Scientist: The target is a putative pre-16S rRNA nuclease from the Bacteroidota/Chlorobiota group, with this sequence: MVSKYLGIDYGLKRVGIAVSDEGKTISFSRTTFENDSNLFDKILNICREDLISKIIIGLPVKLNSEDTHITQSVKTFSAELKDFLNKQNIFPDFFFIDERYTSSLAQSYITESVKSKKKRKNKSLTDSISAQIILQDFLDREKNLTN

The starting minibinder is: MSLFEFLDKREPDLSERVEKYLSEDEIEFLGKIYKEHPNDPEKILEELEKYAKRSKNIQFDQIQNIYRIARHRGRSPEKVFLYLVAALVEEEKQ

In silico complex, binder last:
């Protein structure tokens, strides 16, 4: 059994999810969860099902280098999730990726590929593609697949 | 260089997964595209789109997003091809 990586686009209302292939070459958008009291259990289920060994979380860093309320929420989420998984005897490594432009890039992909006007306005689709971009950036760095 | 010589040199693990999960028809298809369009990933993507329309298990939107990420990040044509091969393998594995 071969481990995979998990990508997370954390938001106050919704959490976008992506998972890598076994070769850790590419990422796939998976789903979007509501940010409610069931979130950690849903993430735990993915960690067990896909044998997640690394969790990569987008971190929205502002140009002025000061933390925002959302930046602090992401850091708090990461710490709480790590503690929760560790109590379940699951010990993935945690990493942050700069996501300043990820949401706009994800929306541009949806505009180019999704024909339905209703689907293009679906924020859940944007969140899962944002997670895909976050995870793909990490995979590329780790394998030295940059040009 | 043949498809498998290329894959073995660049990504041996992917080469093994190609042999495990892709049909002879898919391998021949990839080899032809690689030989005919080695520096034209947009053409490779077009051919993959045509192929995906005939397959029950291939979600082209995921493949297309992988291509877009690679193009936005300025990846070489060879690396884009590797990503597309990995995407096809993962779709066929499911």
């Amino acid at each position: 059994m071969v481990s995979k990586y998990l990508g997370i686009d954390y938001g106050l209302k919704r959490v976008g999810i992506a998972v890598s292939d076994e070769g850790k070459t590419i990422s796939f958008s998976r789903t979007t969860f509501e940010n409610d009291s069931n979130l950690f259990d849903k993430i735990l289920n993915i960690c067990r099902e896909d044998l997640i060994s690394k969790i990569i979380i987008g971190l929205p860093v502002k140009l002025n280098s000061e933390d925002t309320h959302i930046t602090q929420s992401v850091k708090t989420f990461s710490a709480e999730l790590k503690d929760f998984l560790n109590k379940q005897n699951i010990f993935p490594d945690f990493f942050f990726i700069d996501e300043r432009y990820t949401s706009s890039l994800a929306q541009s992909y949806i505009t180019e590929s999704v024909k339905s006007k209703k689907k293009r306005k679906n924020k859940s689709l944007t969140d899962s593609i944002s997670a895909q971009i976050i995870l793909q950036d990490f995979l590329d760095r780790e394998k030295n697949l940059t040009n | 260089m043949s498809l498998f010589e290329f894959l073995d040199k660049r990504e041996p693990d992917l080469s093994e997964r190609v042999e495990k999960y892709l049909s002879e028809d898919e391998i021949e298809f990839l080899g032809k595209i690689y030989k005919e369009h080695p520096n034209d990933p947009e053409k490779i993507l077009e051919e993959l789109e045509k192929y995906a329309k005939r397959s029950k298990n291939i979600q082209f939107d995921q493949i297309q997003n992988i291509y877009r990420i690679a193009r936005h990040r300025g990846r070489s044509p060879e690396k884009v091809f590797l990503y597309l091969v990995a995407a096809l393998v993962e779709e066929e594995k499911q």

All structures and outcomes here come from computational prediction, not measurement.

For the first trial, characterise the effect of R75Q+A87Y+E90K on binding.

Colleague: Very unfavourable: predicted binding suffers badly, and the variant cannot be placed reliably on the target. In the parent, the binder's loop residue R75 forms a salt bridge with target D140, and E90 in helix 6 forms one with target K4. Neither replacement has the charge to keep its pairing. Tyrosine also adds bulk where binder A87 grazes target I26 and F28. Any of these could be responsible.

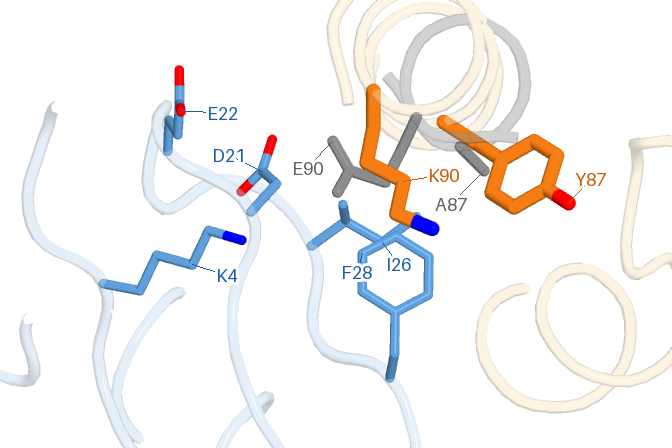
E90K and A87Y near target K4, D21, E22, I26 and F28, with old side chains gray, new ones orange and target residues blue. Dashes in these pictures mark polar contacts in a single prediction; only those that persist from model to model count as bonds in the text.

Scientist: Suppose R10Y were introduced. What would happen?

Colleague: Probably little change in predicted binding. This helix 1 position has no lasting target contact as arginine or tyrosine. Binder I69 loses its backbone hydrogen bond to target Y109, at no evident cost. The parent stays.

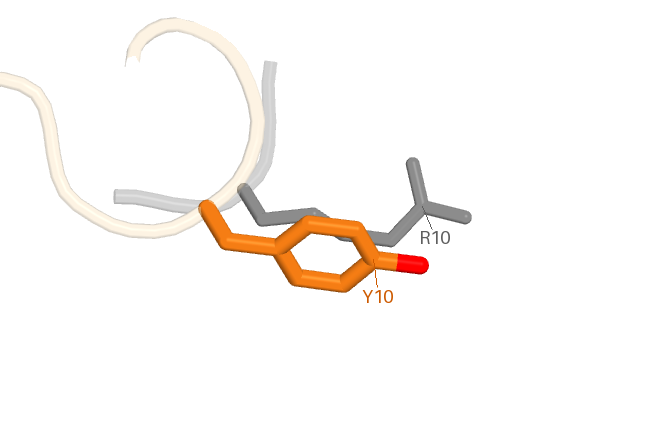
R10Y, with no target residue near enough to draw.

Scientist: Say what G74L+R75K+E91L does to the interaction.

Colleague: It loosens the modelled interaction severely, leaving no dependable binding arrangement. Binder G74 and E91 only brush target N147 and F28, respectively, and lysine preserves the charge R75 presents to target D140. Loop glycines often adopt backbone shapes that leucine resists, so G74L is a suspect, but it isn't tested separately.

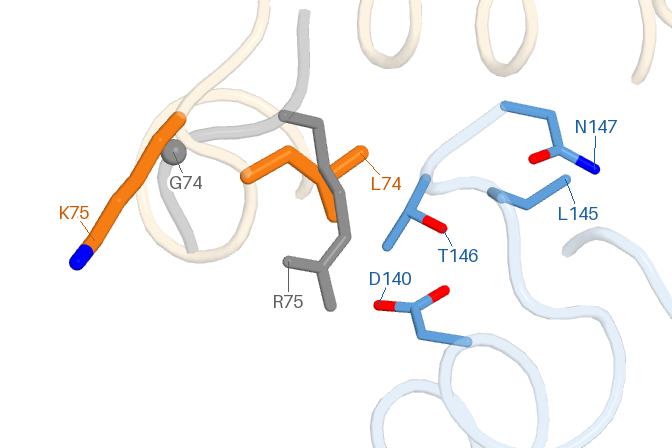
R75K and G74L near target D140, L145, T146 and N147.

Scientist: Is the Y83E variant a stronger or weaker binder than the parent?

Colleague: Much weaker, by prediction, and its position on the target is uncertain. The binder's Y83, in helix 6, rests against target T25, I26 and L145 and hydrogen bonds to target D140. Glutamate removes the ring and brings negative charge near that aspartate, which this parent apparently cannot accommodate.

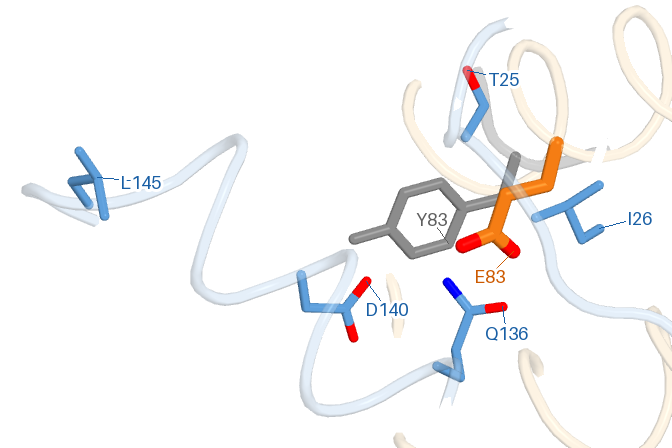
Y83E with target T25, I26, Q136, D140 and L145.

Scientist: How would you characterise S76R?

Colleague: Neutral: computed binding is essentially unaltered. This binder loop position only skims target N147 with either side chain, and the new charge finds no partner. The mutation isn't kept.

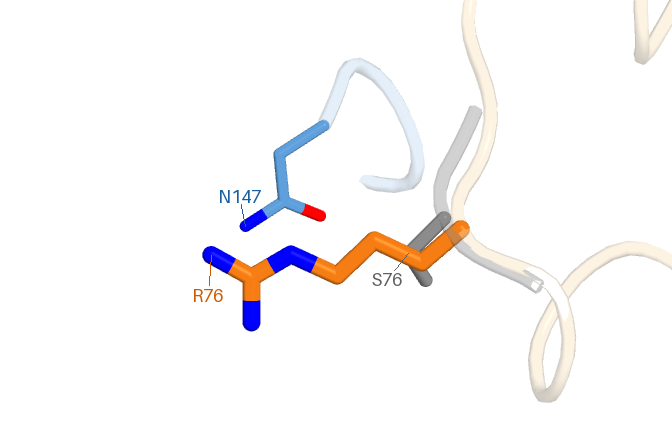
S76R beside target N147.

Scientist: What would happen with E91M?

Colleague: Predicted binding would improve. In the binder's helix 6, glutamate hardly reaches target F28, whereas methionine lies against it. A flexible, nonpolar side chain plausibly suits that aromatic ring better than a charged one. Binder R75 and K79 lose contact with target L145, and R75 also with T146, but the balance is favourable. This variant becomes the parent.

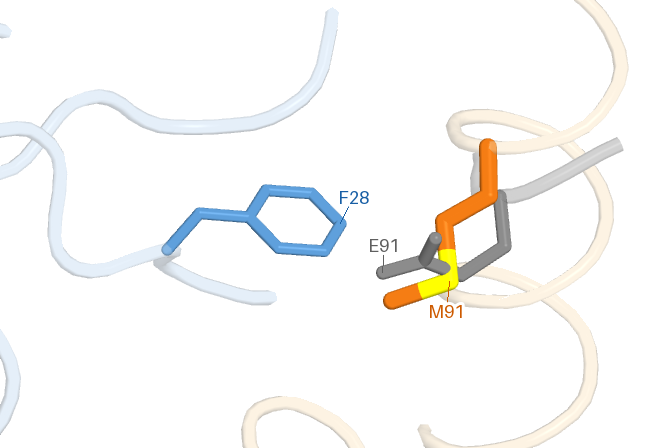
E91M beside target F28.

Scientist: What does N65Y+R73G+R75K do to the interaction?

Colleague: Nothing notable; the predicted interaction holds. In helix 5, binder N65 has only glancing contacts, while tyrosine settles against target S113, V114, L125 and I129. Glycine gives up binder R73's salt bridges to target E99 and D137, and K75 retains the bridge to target D140. Gains and losses may cancel. We keep the parent.

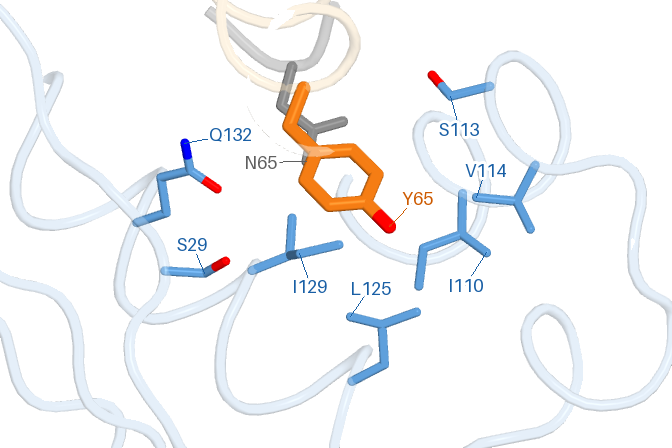
N65Y among target S113, V114, L125, I129 and Q132.

Scientist: With M91 in place, is Y83E stronger or weaker than the parent?

Colleague: Weaker in the prediction, though less drastically than before. Binder E83 still touches target I26, but lacks tyrosine's contact with target T25 and its hydrogen bond to D140. Binder I66 and R73 gain some packing, apparently too little to compensate. Y83 stays.

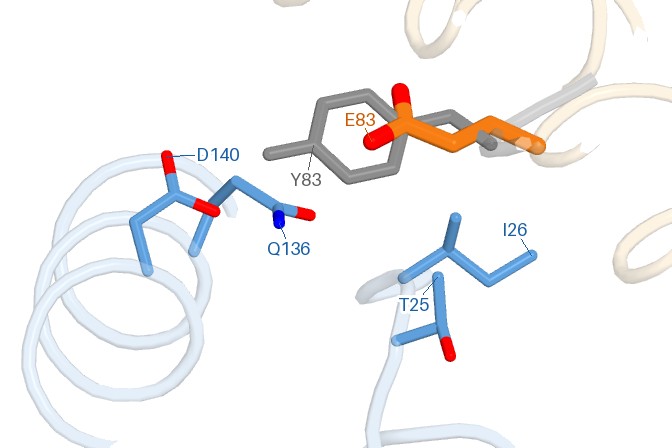
Y83E near target T25, I26, Q136 and D140.

Scientist: Characterise the effect of K93L.

Colleague: Strongly unfavourable: computed binding drops sharply. The binder's K93, in helix 6, forms a salt bridge with target E22, while leucine finds no stable contact. Binder R17 switches from target D21 to E22, and binder R68 loses its hydrogen bond to target S113. This acidic target loop seems to favour a positive partner at 93, so lysine stays.

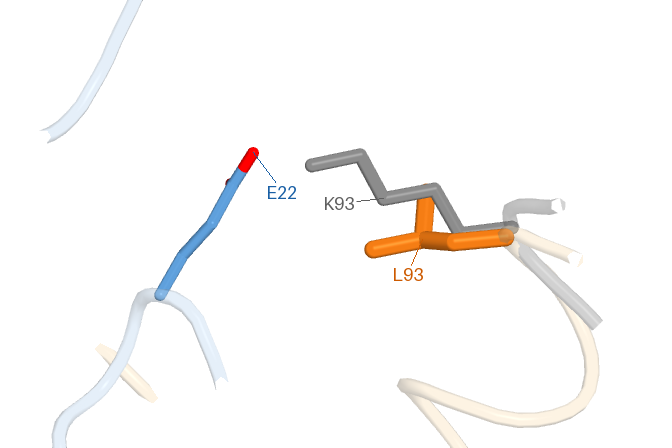
K93L beside target E22.

Scientist: Suppose we introduce R68H+H72K+K93I.

Colleague: Predicted binding would weaken. In helix 5, binder H68 keeps arginine's packing against target Y109 and its hydrogen bond to S113, but loses the salt bridge to target E112. Binder K72 picks that bridge up while still touching target L105. Binder I93 touches target E22 but cannot pair with its charge. That echoes K93L, although the blame can't be divided here. None is carried forward.

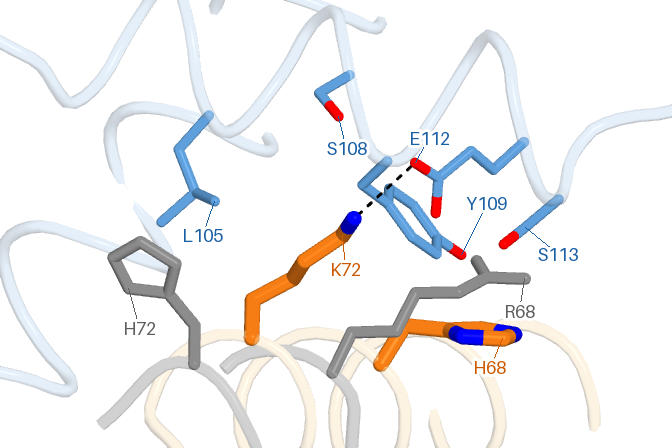
R68H and H72K with target L105, S108, Y109, E112 and S113.

Scientist: Say what H72M does.

Colleague: The modelled interaction stays about as strong. Binder H72 touches target L105, and methionine extends that contact to target S108 and Y109. However, binder R68 loses its polar links to target E112 and S113, perhaps offsetting the gain. The parent is unchanged.

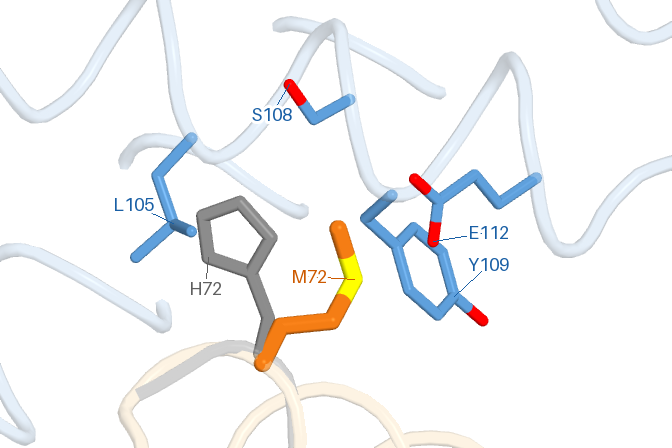
H72M near target L105, S108, Y109 and E112, with the old binder overlaid on the new pose.

Scientist: Is Q59D+R75K+Y83E stronger or weaker than the parent?

Colleague: Stronger, as predicted, and it becomes the new parent. Binder loop position 59 has no lasting target contact before or after. Binder K75 keeps the salt bridge to target D140, without arginine's packing. Binder E83 touches target I26 but loses tyrosine's hydrogen bond to D140 and sits near that like charge. Elsewhere, binder I66, R68 and R73 gain packing against target F28, S113 and D137, respectively.

Scientist: But Y83E alone weakens predicted binding.

Colleague: Yes, so its effect may depend on its companions, or they may outweigh it. The contacts don't explain the reversal, and no single mutation earns the credit.

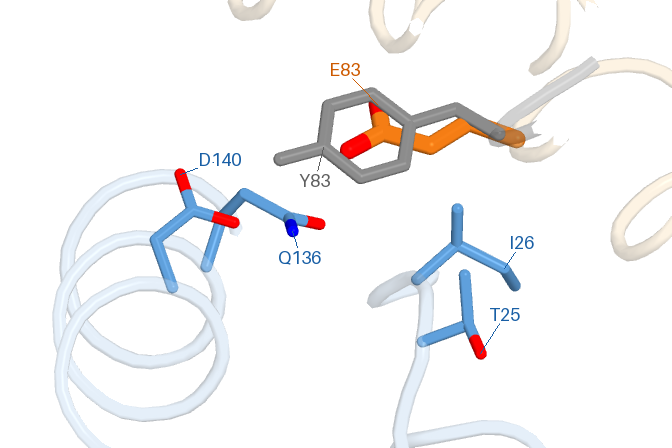
Y83E alongside target T25, I26, Q136 and D140.

Scientist: Characterise K56P+H72M+R73K.

Colleague: Neutral: expected binding is about the same. Binder loop position 56 stays clear of the target. Binder M72 reaches beyond target L105 to S108, Y109 and E112, while binder R68 again loses its bridge to E112. Binder K73 preserves arginine's salt bridges to target D137 and D140, suggesting either positive residue can serve. The parent stays.

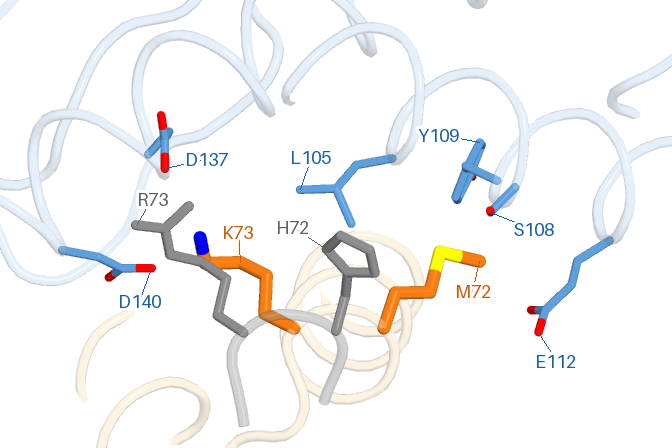
R73K and H72M with target L105, Y109, E112, D137 and D140.

Scientist: What would happen with Q62I+K75A+A87F?

Colleague: Predicted binding would fall steeply, with no trustworthy placement of the binder. Its Q62, in helix 5, lies against target F28 and hydrogen bonds to target S29 and Q132, bonds an isoleucine side chain cannot make. Alanine removes binder K75's bridge to target D140, and phenylalanine may crowd the spot where binder A87 meets target F28. Their separate effects are unknown, and all are dropped.

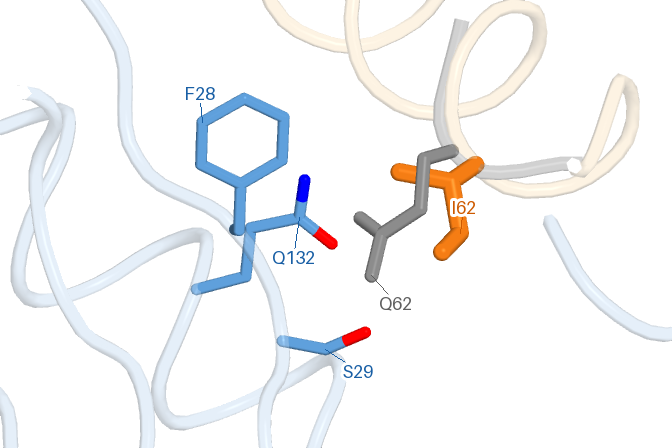
Q62I near target F28, S29 and Q132, with the variant overlaid on the earlier design's pose.

Scientist: Say what Q62T+R71N+A86F does to the interaction.

Colleague: It greatly loosens the computed interaction, and no convincing complex emerges. Threonine is polar but may be too short to reproduce binder Q62's hydrogen bonds. Asparagine removes the salt bridge from binder R71 to target E112, and phenylalanine may not fit where binder A86 meets target T25. Again the cause isn't isolated, and the parent stands.

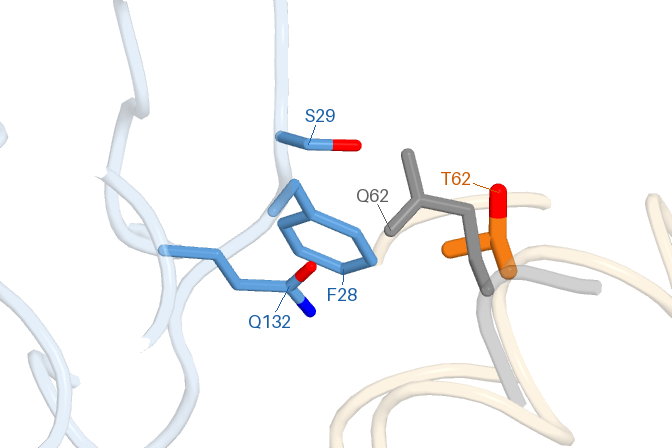
Q62T near target F28, S29 and Q132.

Scientist: Is E92S stronger or weaker than the parent?

Colleague: Neither; it is predicted to be about on par. Unlike its neighbours 91 and 93, this helix 6 position doesn't engage the target with either side chain. It isn't kept.

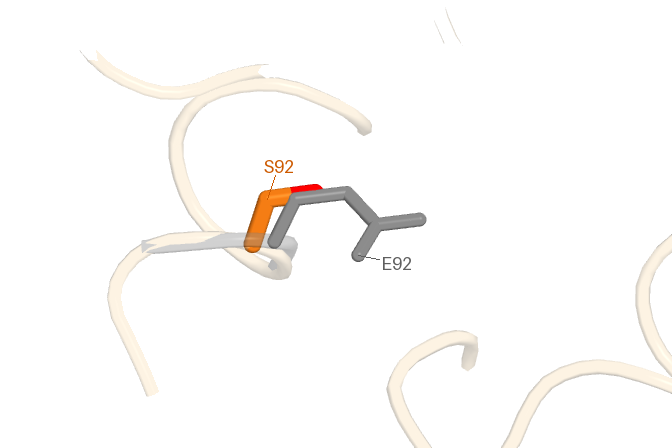
E92S, with no target residue within drawing range.

Scientist: Which design is best overall?

Colleague: The one carrying Q59D+R75K+Y83E+E91M. Its predicted binding is far better than the starting design's, and its interface is modelled with confidence: MSLFEFLDKREPDLSERVEKYLSEDEIEFLGKIYKEHPNDPEKILEELEKYAKRSKNIDFDQIQNIYRIARHRGKSPEKVFLELVAALVEMEKQ

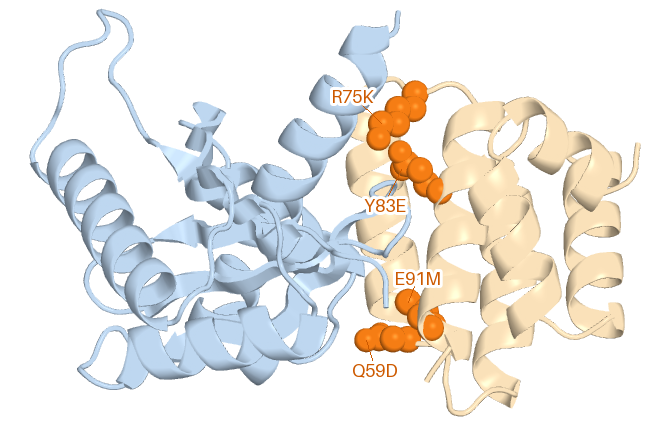
The final complex, with the target pale blue, the binder pale orange and side chains that differ from the start as orange spheres.

Scientist: What does this target want from a binder?

Colleague: The predictions favour nonpolar packing flanked by complementary charges, mainly from binder helices 5 and 6. Target F28 is covered by binder I66, A87 and M91, and methionine at 91 is the only mutation that helps on its own. Binder I69 supplies a hydrophobic side chain against target Y109 and I133, while Q62 offers an amide to target S29 and Q132.

They also favour positive residues facing the target's acids: binder K93 for target E22, R68 and R71 for E112, and arginine or lysine at 73 and 75 for D137 and D140. Binder E90 and E11 answer target K4 and K143.

Avoid a nonpolar residue at binder position 93, and avoid Y83E alone, since it fares well only alongside Q59D+R75K. Be wary of replacing binder Q62 or G74, removing the positive charge at 75, or putting aromatics at 86 and 87, though those warnings rest on combined mutations. The substitutions tried alone at binder positions 10, 72, 76 and 92 make little predicted difference.